# Mutating a minibinder against a Thermotogae flavodoxin

The binder covered a patch of Thermotogae flavodoxin formed mostly by loops, with phenylalanine and tryptophan rings beside the positive charges of a neighbouring helix.

Target sequence: MKIGIIAYSKTGNTLYVAEKLRDRLISAGKEASVIRLRSETPDLERYEGLIFCSPVNGGAPADPMKSYLAKMKSLQGKKVALMATGLFPASMGRKQTLKYMKSICKDKGAEIVGQGSVGWWSFGREKKIEKLVEDLSSFFL

Starting binder, a helical design of 86 residues: MMIDDLKAMADELLKEIKEVGFSKKDAKKQEKQVKDTYKKYKKEVKKAQKKLGANTPAGKAKQMEIFQKMFKVMGKITEDGNRALA

Predicted structure:
Amino acid sequence: MKIGIIAYSKTGNTLYVAEKLRDRLISAGKEASVIRLRSETPDLERYEGLIFCSPVNGGAPADPMKSYLAKMKSLQGKKVALMATGLFPASMGRKQTLKYMKSICKDKGAEIVGQGSVGWWSFGREKKIEKLVEDLSSFFL
Amino acid sequence: MMIDDLKAMADELLKEIKEVGFSKKDAKKQEKQVKDTYKKYKKEVKKAQKKLGANTPAGKAKQMEIFQKMFKVMGKITEDGNRALA
């Protein structure tokens, strides 16, 4: 299976988690790529699985991810997971951000297989990221 | 309100300290840093509210500045604590 990890990242936090997701999937024998929205507008047809990764921005994904999700074509036949990175106290907006992203992807026909988030300035961050990566990657194995 | 936001930040970190497996000594150290930081910036917010008004443009700007300062200090505390956990 080909998995596309579509990430917007301003400070590198979201990209860090996205790269760990890629590495975990590759180590499990999957073909996985990280595609940064800053660099290109990805063609999603080649991917059977998708993971959308964004920072939280006031209860929604960052504007570039928000715009990209709105412009996407059909996600029919795609397995989709959602990931959000917040800063403290952005934990209040993480659920709303995931809900926002999930709603758009479902409306475009995606099968939502999972979601998760992490707050960057939290104690035990690395263990939380490892748990998040394990949980989300398991939906594509 | 802004003071509620400062308190929510501190309370969340204090909960995490109990959950992440610090030694008793390190947990006490981190708890003190979080509590002392909250007390410091709560005082600064109250001072700004009294001096500038809580709901005036100048008062709102100063309170946001203080919140952002506390946010950065709490980030440093969490980075230092995570280093000790590693």

At the start, binder residues L13, E16, I17, V20, F22, Q30, T78 and N82 surrounded target F123. Binder M9 and F71 met target F88, while binder E16 and E79 formed salt bridges with target K128 and R125, respectively.

All structures and outcomes here were predicted rather than measured, and real binding may differ.

## 1. I17F and F67Y

When introduced into the starting binder, I17F and F67Y were predicted to impair binding severely. Binder I17, in helix 1, had rested against target F123, whereas F67, in helix 3, had no steady partner. The variant could not be placed reliably on the target. A ring at position 17 may have crowded F123, although neither mutation was tested alone.

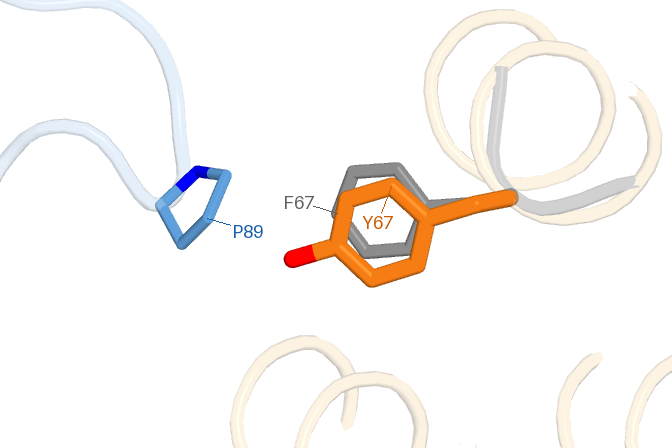
F67Y overlaid on the earlier pose near target P89, with the old side chain gray, the new one orange and the target blue. Throughout, dashed lines are the polar contacts of just the one model drawn; some don't hold up in repeat predictions, and the text doesn't count them.

## 2. E16K and K72Q

With E16K and K72Q in place, the binder was expected to bind far more loosely than the running best. Binder E16 had paired with target K128 and hydrogen-bonded to the F123 backbone, while binder K72 only grazed target W121. No dependable complex emerged, plausibly because the charge reversal set one lysine against another.

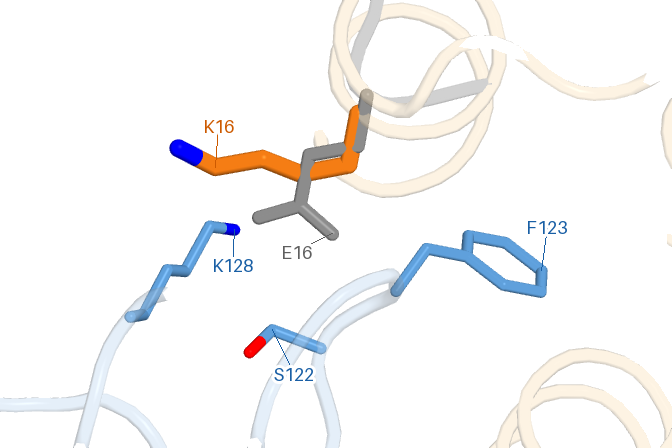
E16K overlaid on the earlier pose, with target S122, F123 and K128.

## 3. E16H and F22Y

Checked computationally, E16H with F22Y looked like a major downgrade, with an uncertain binding position. Histidine, usually neutral, would be a poor substitute for glutamate opposite target K128. The hydroxyl added to binder F22, a loop residue touching target F123, may also have been awkward to bury.

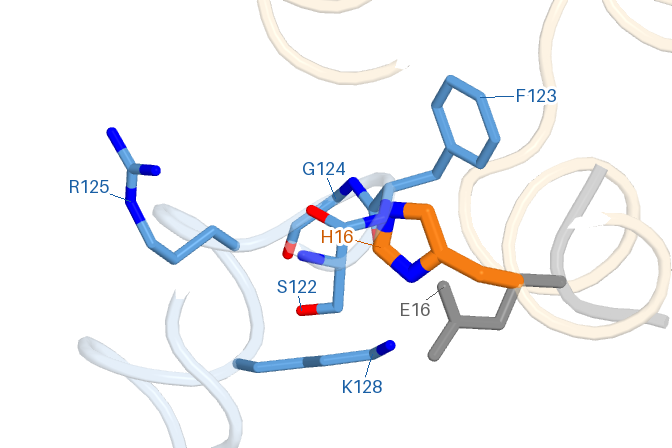
E16H overlaid on the earlier pose, near target S122, F123 and K128.

## 4. E12F and I17L

E12F and I17L left predicted binding about level with the running best. Binder E12, in helix 1, had lacked a steady contact, but phenylalanine reached target A90. Leucine at position 17 preserved the contact with target F123, suggesting that a similarly sized aliphatic group could serve. Neither mutation was kept.

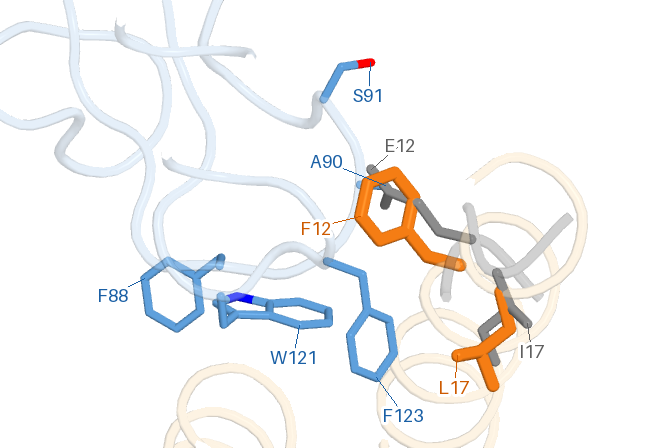
E12F and I17L, with target residues including A90 and F123.

## 5. L13F and N82Y

The computed affinity of the L13F and N82Y variant came out far behind the running best. Both original residues had touched target F123, and binder N82 also hydrogen-bonded to the backbone of target S122 and G124. The new arrangement was unresolved, but tyrosine probably could not reproduce the short amide's bonds, and either ring could have caused crowding.

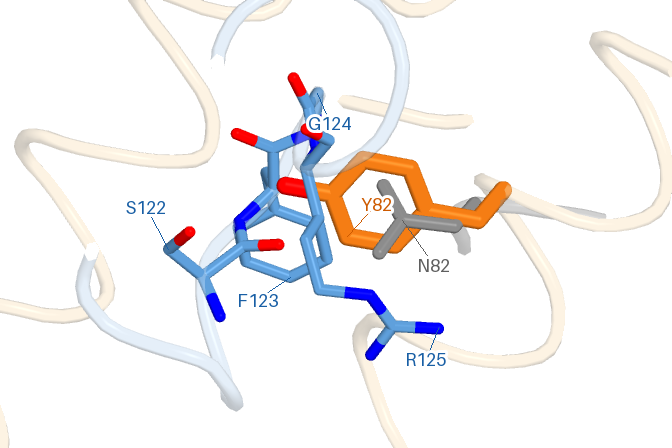
N82Y overlaid on the earlier pose, with target S122, F123, G124 and R125.

## 6. G75Y and T78F

For G75Y with T78F, modelled binding was much weaker than that of the running best. In binder helix 3, G75 had skimmed target W121, and T78 lay against target W121, S122 and F123. The variant found no convincing fit. Small residues let a helix approach a loop closely, and these rings may have prevented that.

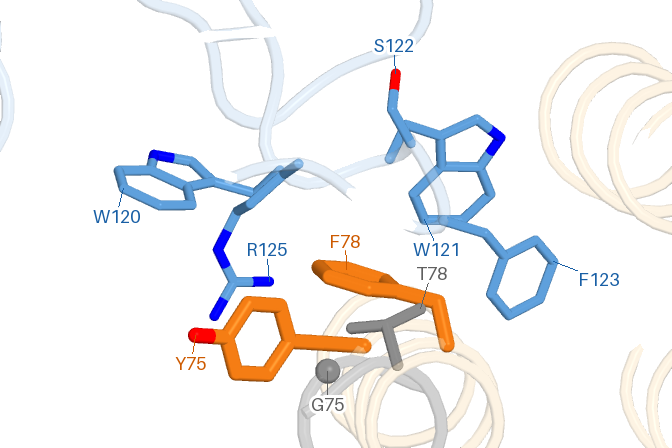
T78F and G75Y near target W121, S122 and F123.

## 7. M9L and T78L

Introducing M9L and T78L impaired predicted binding and left the new contacts uncertain. Binder M9 had leaned on target F88, and T78 on the target loop from W121 to F123. Leucine is shorter than methionine but bulkier than threonine, so lost reach, crowding or both could have contributed.

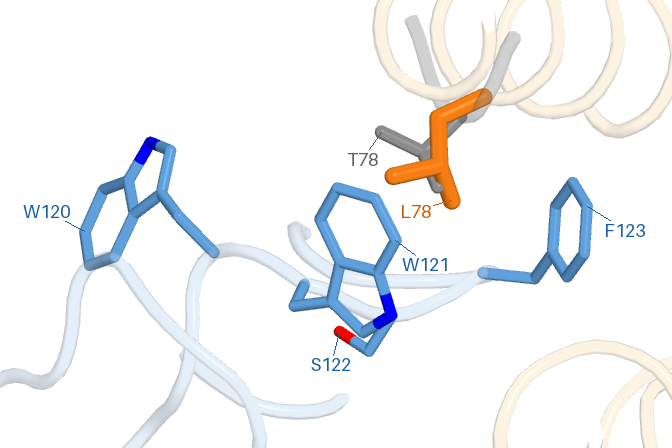
T78L with target W120, W121, S122 and F123.

## 8. E12Y and F71L

Carrying E12Y and F71L, the binder was expected to bind about as before. Binder Y12 gained contact with target P89 and A90. In helix 3, L71 retained target F88 and W121 but lost L87. The effects may have been small or may have cancelled, and the starting design remained the running best.

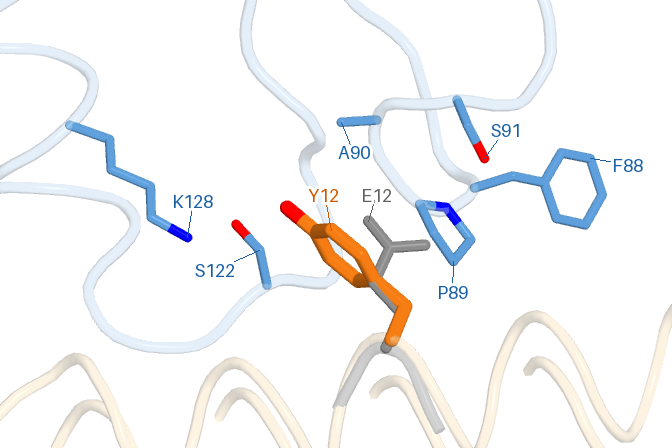
E12Y with target residues including P89 and A90.

## 9. E12R and E16A

In the calculations, E12R with E16A appeared to be a steep downgrade, without a trustworthy complex. Alanine removed the binder carboxylate that had engaged target K128 and the F123 backbone. Arginine at the previously unengaged position 12 removed another negative charge, possibly making this positive patch less welcoming still.

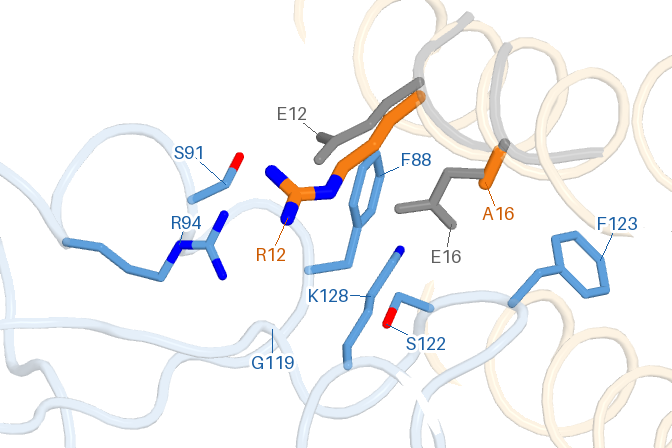
E16A and E12R overlaid on the earlier pose, near target R94, F123 and K128.

## 10. F71W and G75H

F71W and G75H sent predicted binding far below the running best. Binder F71 had fitted against target L87, F88 and W121, with binder G75 one helical turn away, just brushing W121. The new contacts could not be assigned with confidence, but enlarging both residues may have overfilled this face of helix 3.

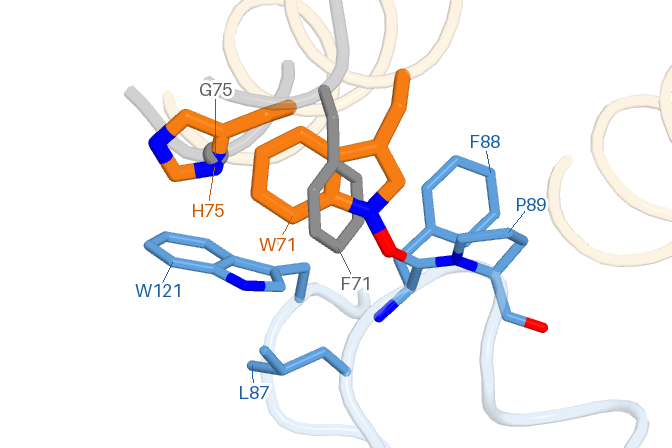
F71W and G75H with target L87, F88, P89 and W121.

## 11. E16N and T78Y

Set against the running best, the computed affinity of the E16N and T78Y variant fell far behind, and its placement was doubtful. Neutral asparagine could not keep the salt bridge to target K128, while tyrosine put a large ring where threonine had met target W121, S122 and F123. Either could have accounted for the loss.

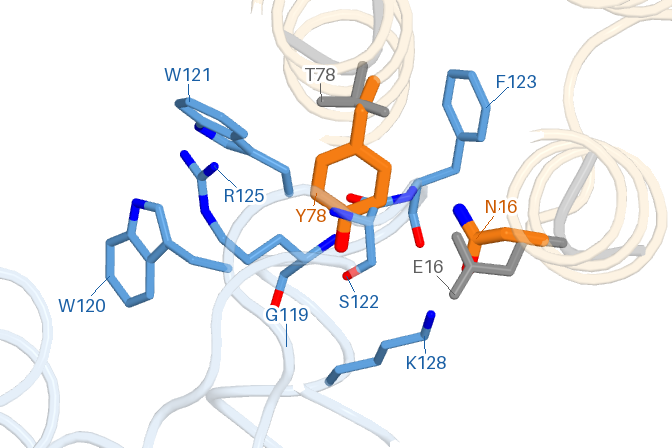
T78Y and E16N overlaid on the earlier pose, near target W121, F123 and K128.

## 12. M9F and F71A

For M9F with F71A, predicted binding was much stronger than that of the running best. Binder M9 had touched only target F88, whereas F9 reached both F88 and P89. Binder A71 gave up target L87 but stayed against F88 and W121.

Aromatic rings lie well against proline, and removing a ring from helix 3 may have made room for the one added to helix 1. Neither mutation was isolated, so the credit belonged to the pair. Both were carried forward in the new running best.

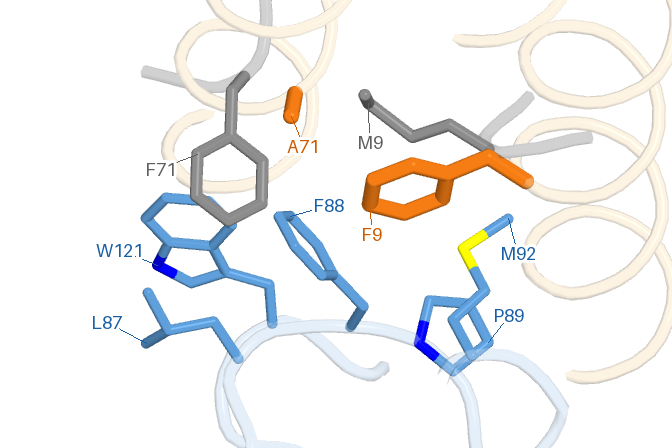
F71A and M9F with target L87, F88, P89, M92 and W121.

## 13. T78P and A86R

When added to this binder, T78P and A86R were predicted to harm binding greatly, and no clear interface emerged. Proline lacks a backbone amide hydrogen and may have distorted helix 3 where T78 had met target W121, S122 and F123. The binder's terminal A86 had no regular contact, making it the less likely cause.

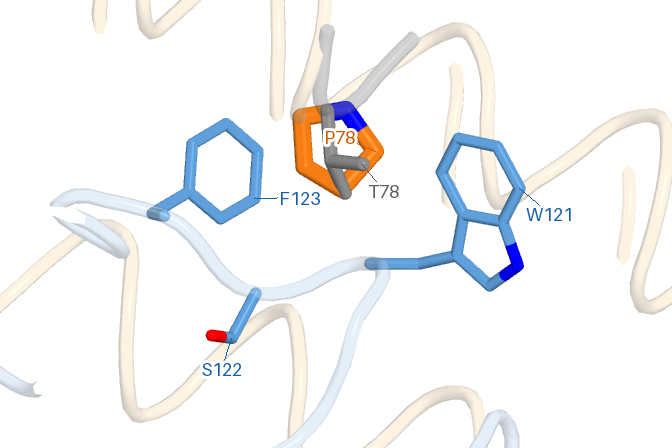
T78P with target W121, S122 and F123.

## 14. E12Y and F22R

Once given E12Y and F22R, the binder was expected to hold the target far more loosely, in a poorly defined position. Binder E12 by then touched target P89, and F22 bordered target F123. Since E12Y had been tolerated in variant 8, albeit with different neighbours, replacing the nonpolar F22 with a charge seemed the likelier problem.

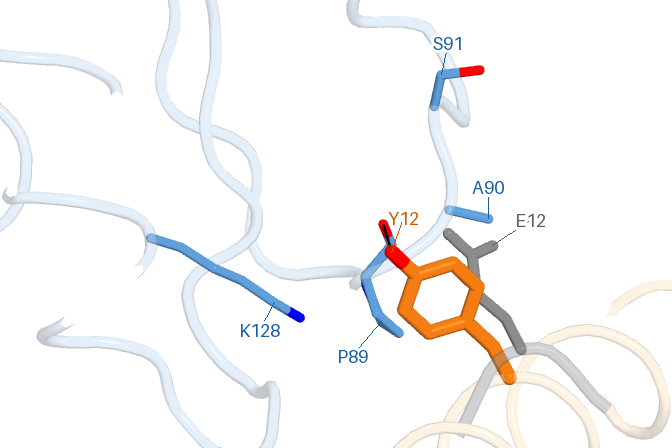
E12Y with target P89, A90, S91 and K128.

## 15. A71L and N82Y

Assessed by computation, A71L with N82Y looked like a large step down, with no reliable geometry. Binder A71 had adjoined target F88 and W121, and leucine had been tolerated there before F9 arrived. As in variant 5, N82Y removed the amide bonded to target S122 and G124, a plausible common cause.

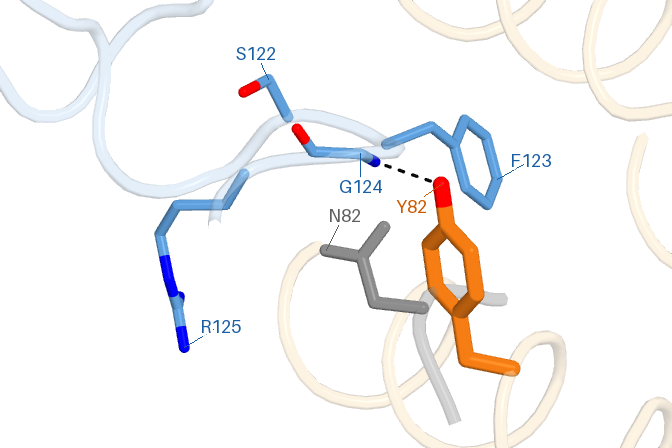
N82Y with target S122, F123, G124 and R125.

## 16. Q30Y and Q68M

Q30Y and Q68M raised predicted binding far above the running best. In binder helix 2, Y30 kept glutamine's contact with target F123 but offered it an aromatic surface. In helix 3, M68 reached target F88, where Q68 had made no lasting contact.

Both mutations plausibly shielded target rings from water more fully, though their shares could not be separated. This variant became the running best.

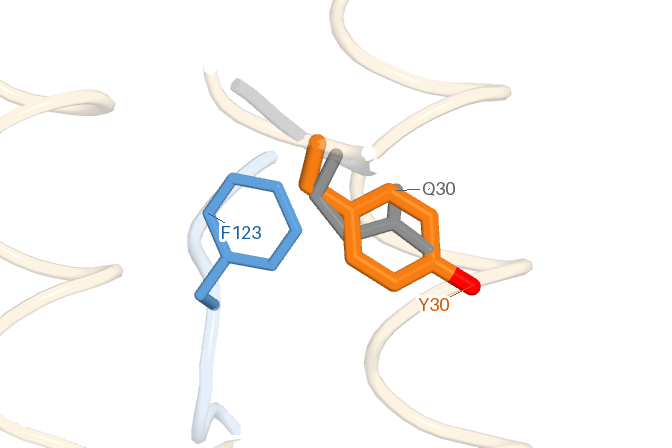
Q30Y with target F123.

## 17. E12K and Y30E

The modelled affinity of the E12K and Y30E variant came out behind the running best. Binder positions 12 and 30 still touched target P89 and F123, respectively. Elsewhere, binder L13 gained contact with P89, while binder I77 lost F123. A carboxylate probably suited that nonpolar ring less than tyrosine had, although the charge reversal at position 12 could also have mattered.

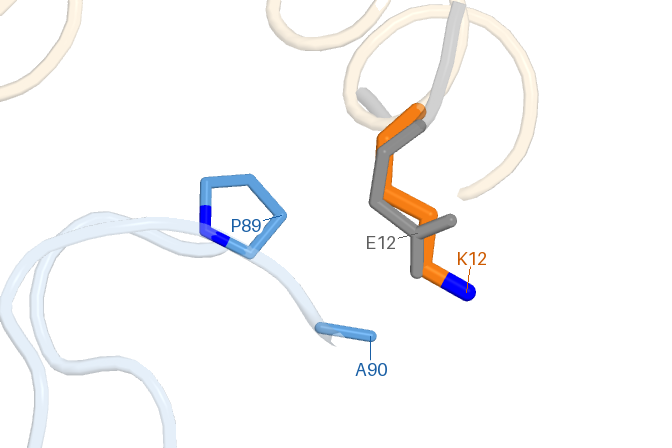
E12K with target P89 and A90.

## 18. F9Y and M68N

With F9Y and M68N, computed binding was much weaker than that of the running best. Binder F9 had by then spanned target F88, P89 and W121, but Y9 kept only P89. Binder N68 scarcely reached F88, which methionine had covered. Both mutations added polarity and apparently loosened the same hydrophobic cluster.

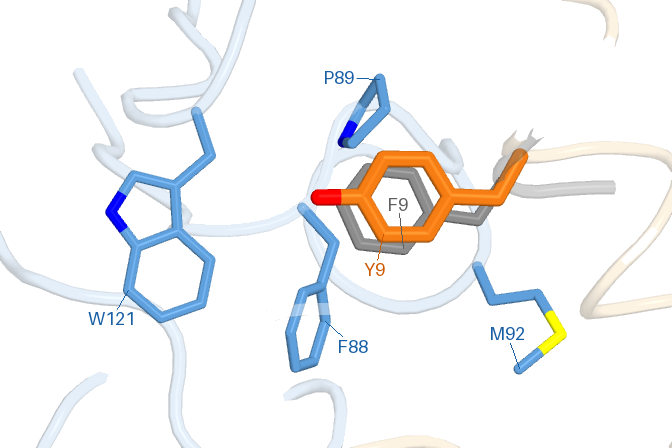
F9Y with target F88, P89, M92 and W121.

## 19. V20L and M68F

Introduced together, V20L and M68F impaired predicted binding. In binder helix 1, L20 kept target F123 and added G124, while binder F68 still met target F88. Binder E16 and V34 also gained packing against target K128 and F123, respectively. The contacts did not explain the decline, and neither mutation was kept.

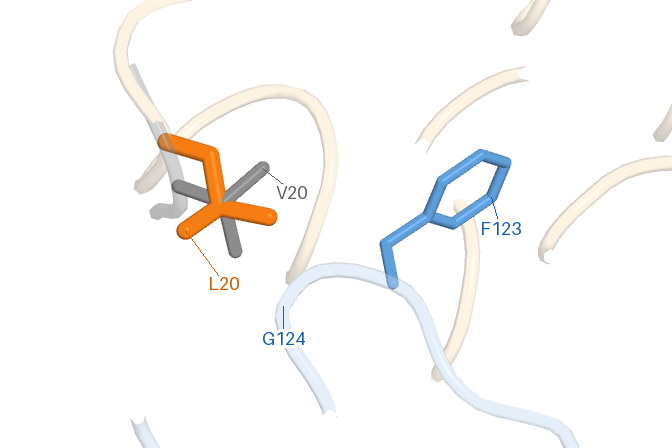
V20L with target F123 and G124.

## What the target wants from a binder

The best design overall was variant 16, which carried M9F, Q30Y, Q68M and F71A and was predicted to bind far better than the start.

Final sequence: MMIDDLKAFADELLKEIKEVGFSKKDAKKYEKQVKDTYKKYKKEVKKAQKKLGANTPAGKAKQMEIFMKMAKVMGKITEDGNRALA

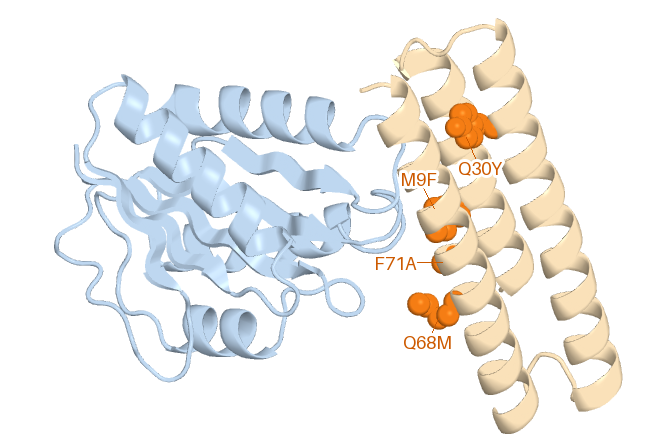
The whole final complex, with the target pale blue, the binder pale orange and side chains that differ from the start as orange spheres.

The predictions favored a largely nonpolar pocket for target F123, lined by binder L13, I17, V20, F22, Y30 and I77. Over target F88, P89 and W121, they favored phenylalanine at binder position 9, flexible methionine at 68 and small alanine at 71, with F67 and K72 alongside. They also favored keeping the binder's polar anchors: the E16 carboxylate for target K128 and the F123 backbone, and the N82 amide for the backbone of target S122 and G124. Binder E79 paired with target R125 but was never varied.

Because mutations came in pairs, the warnings for single positions remained inferences. The predictions argued against replacing binder E16, N82 or the compact T78, enlarging G75, placing charge at 22 or 30, or adding polarity at 9 and 68. Extra contacts from rings at position 12 brought no evident gain. The preferred binder covered the target's aromatic rings with side chains sized to fit, while keeping its hydrogen bonds and salt bridges intact.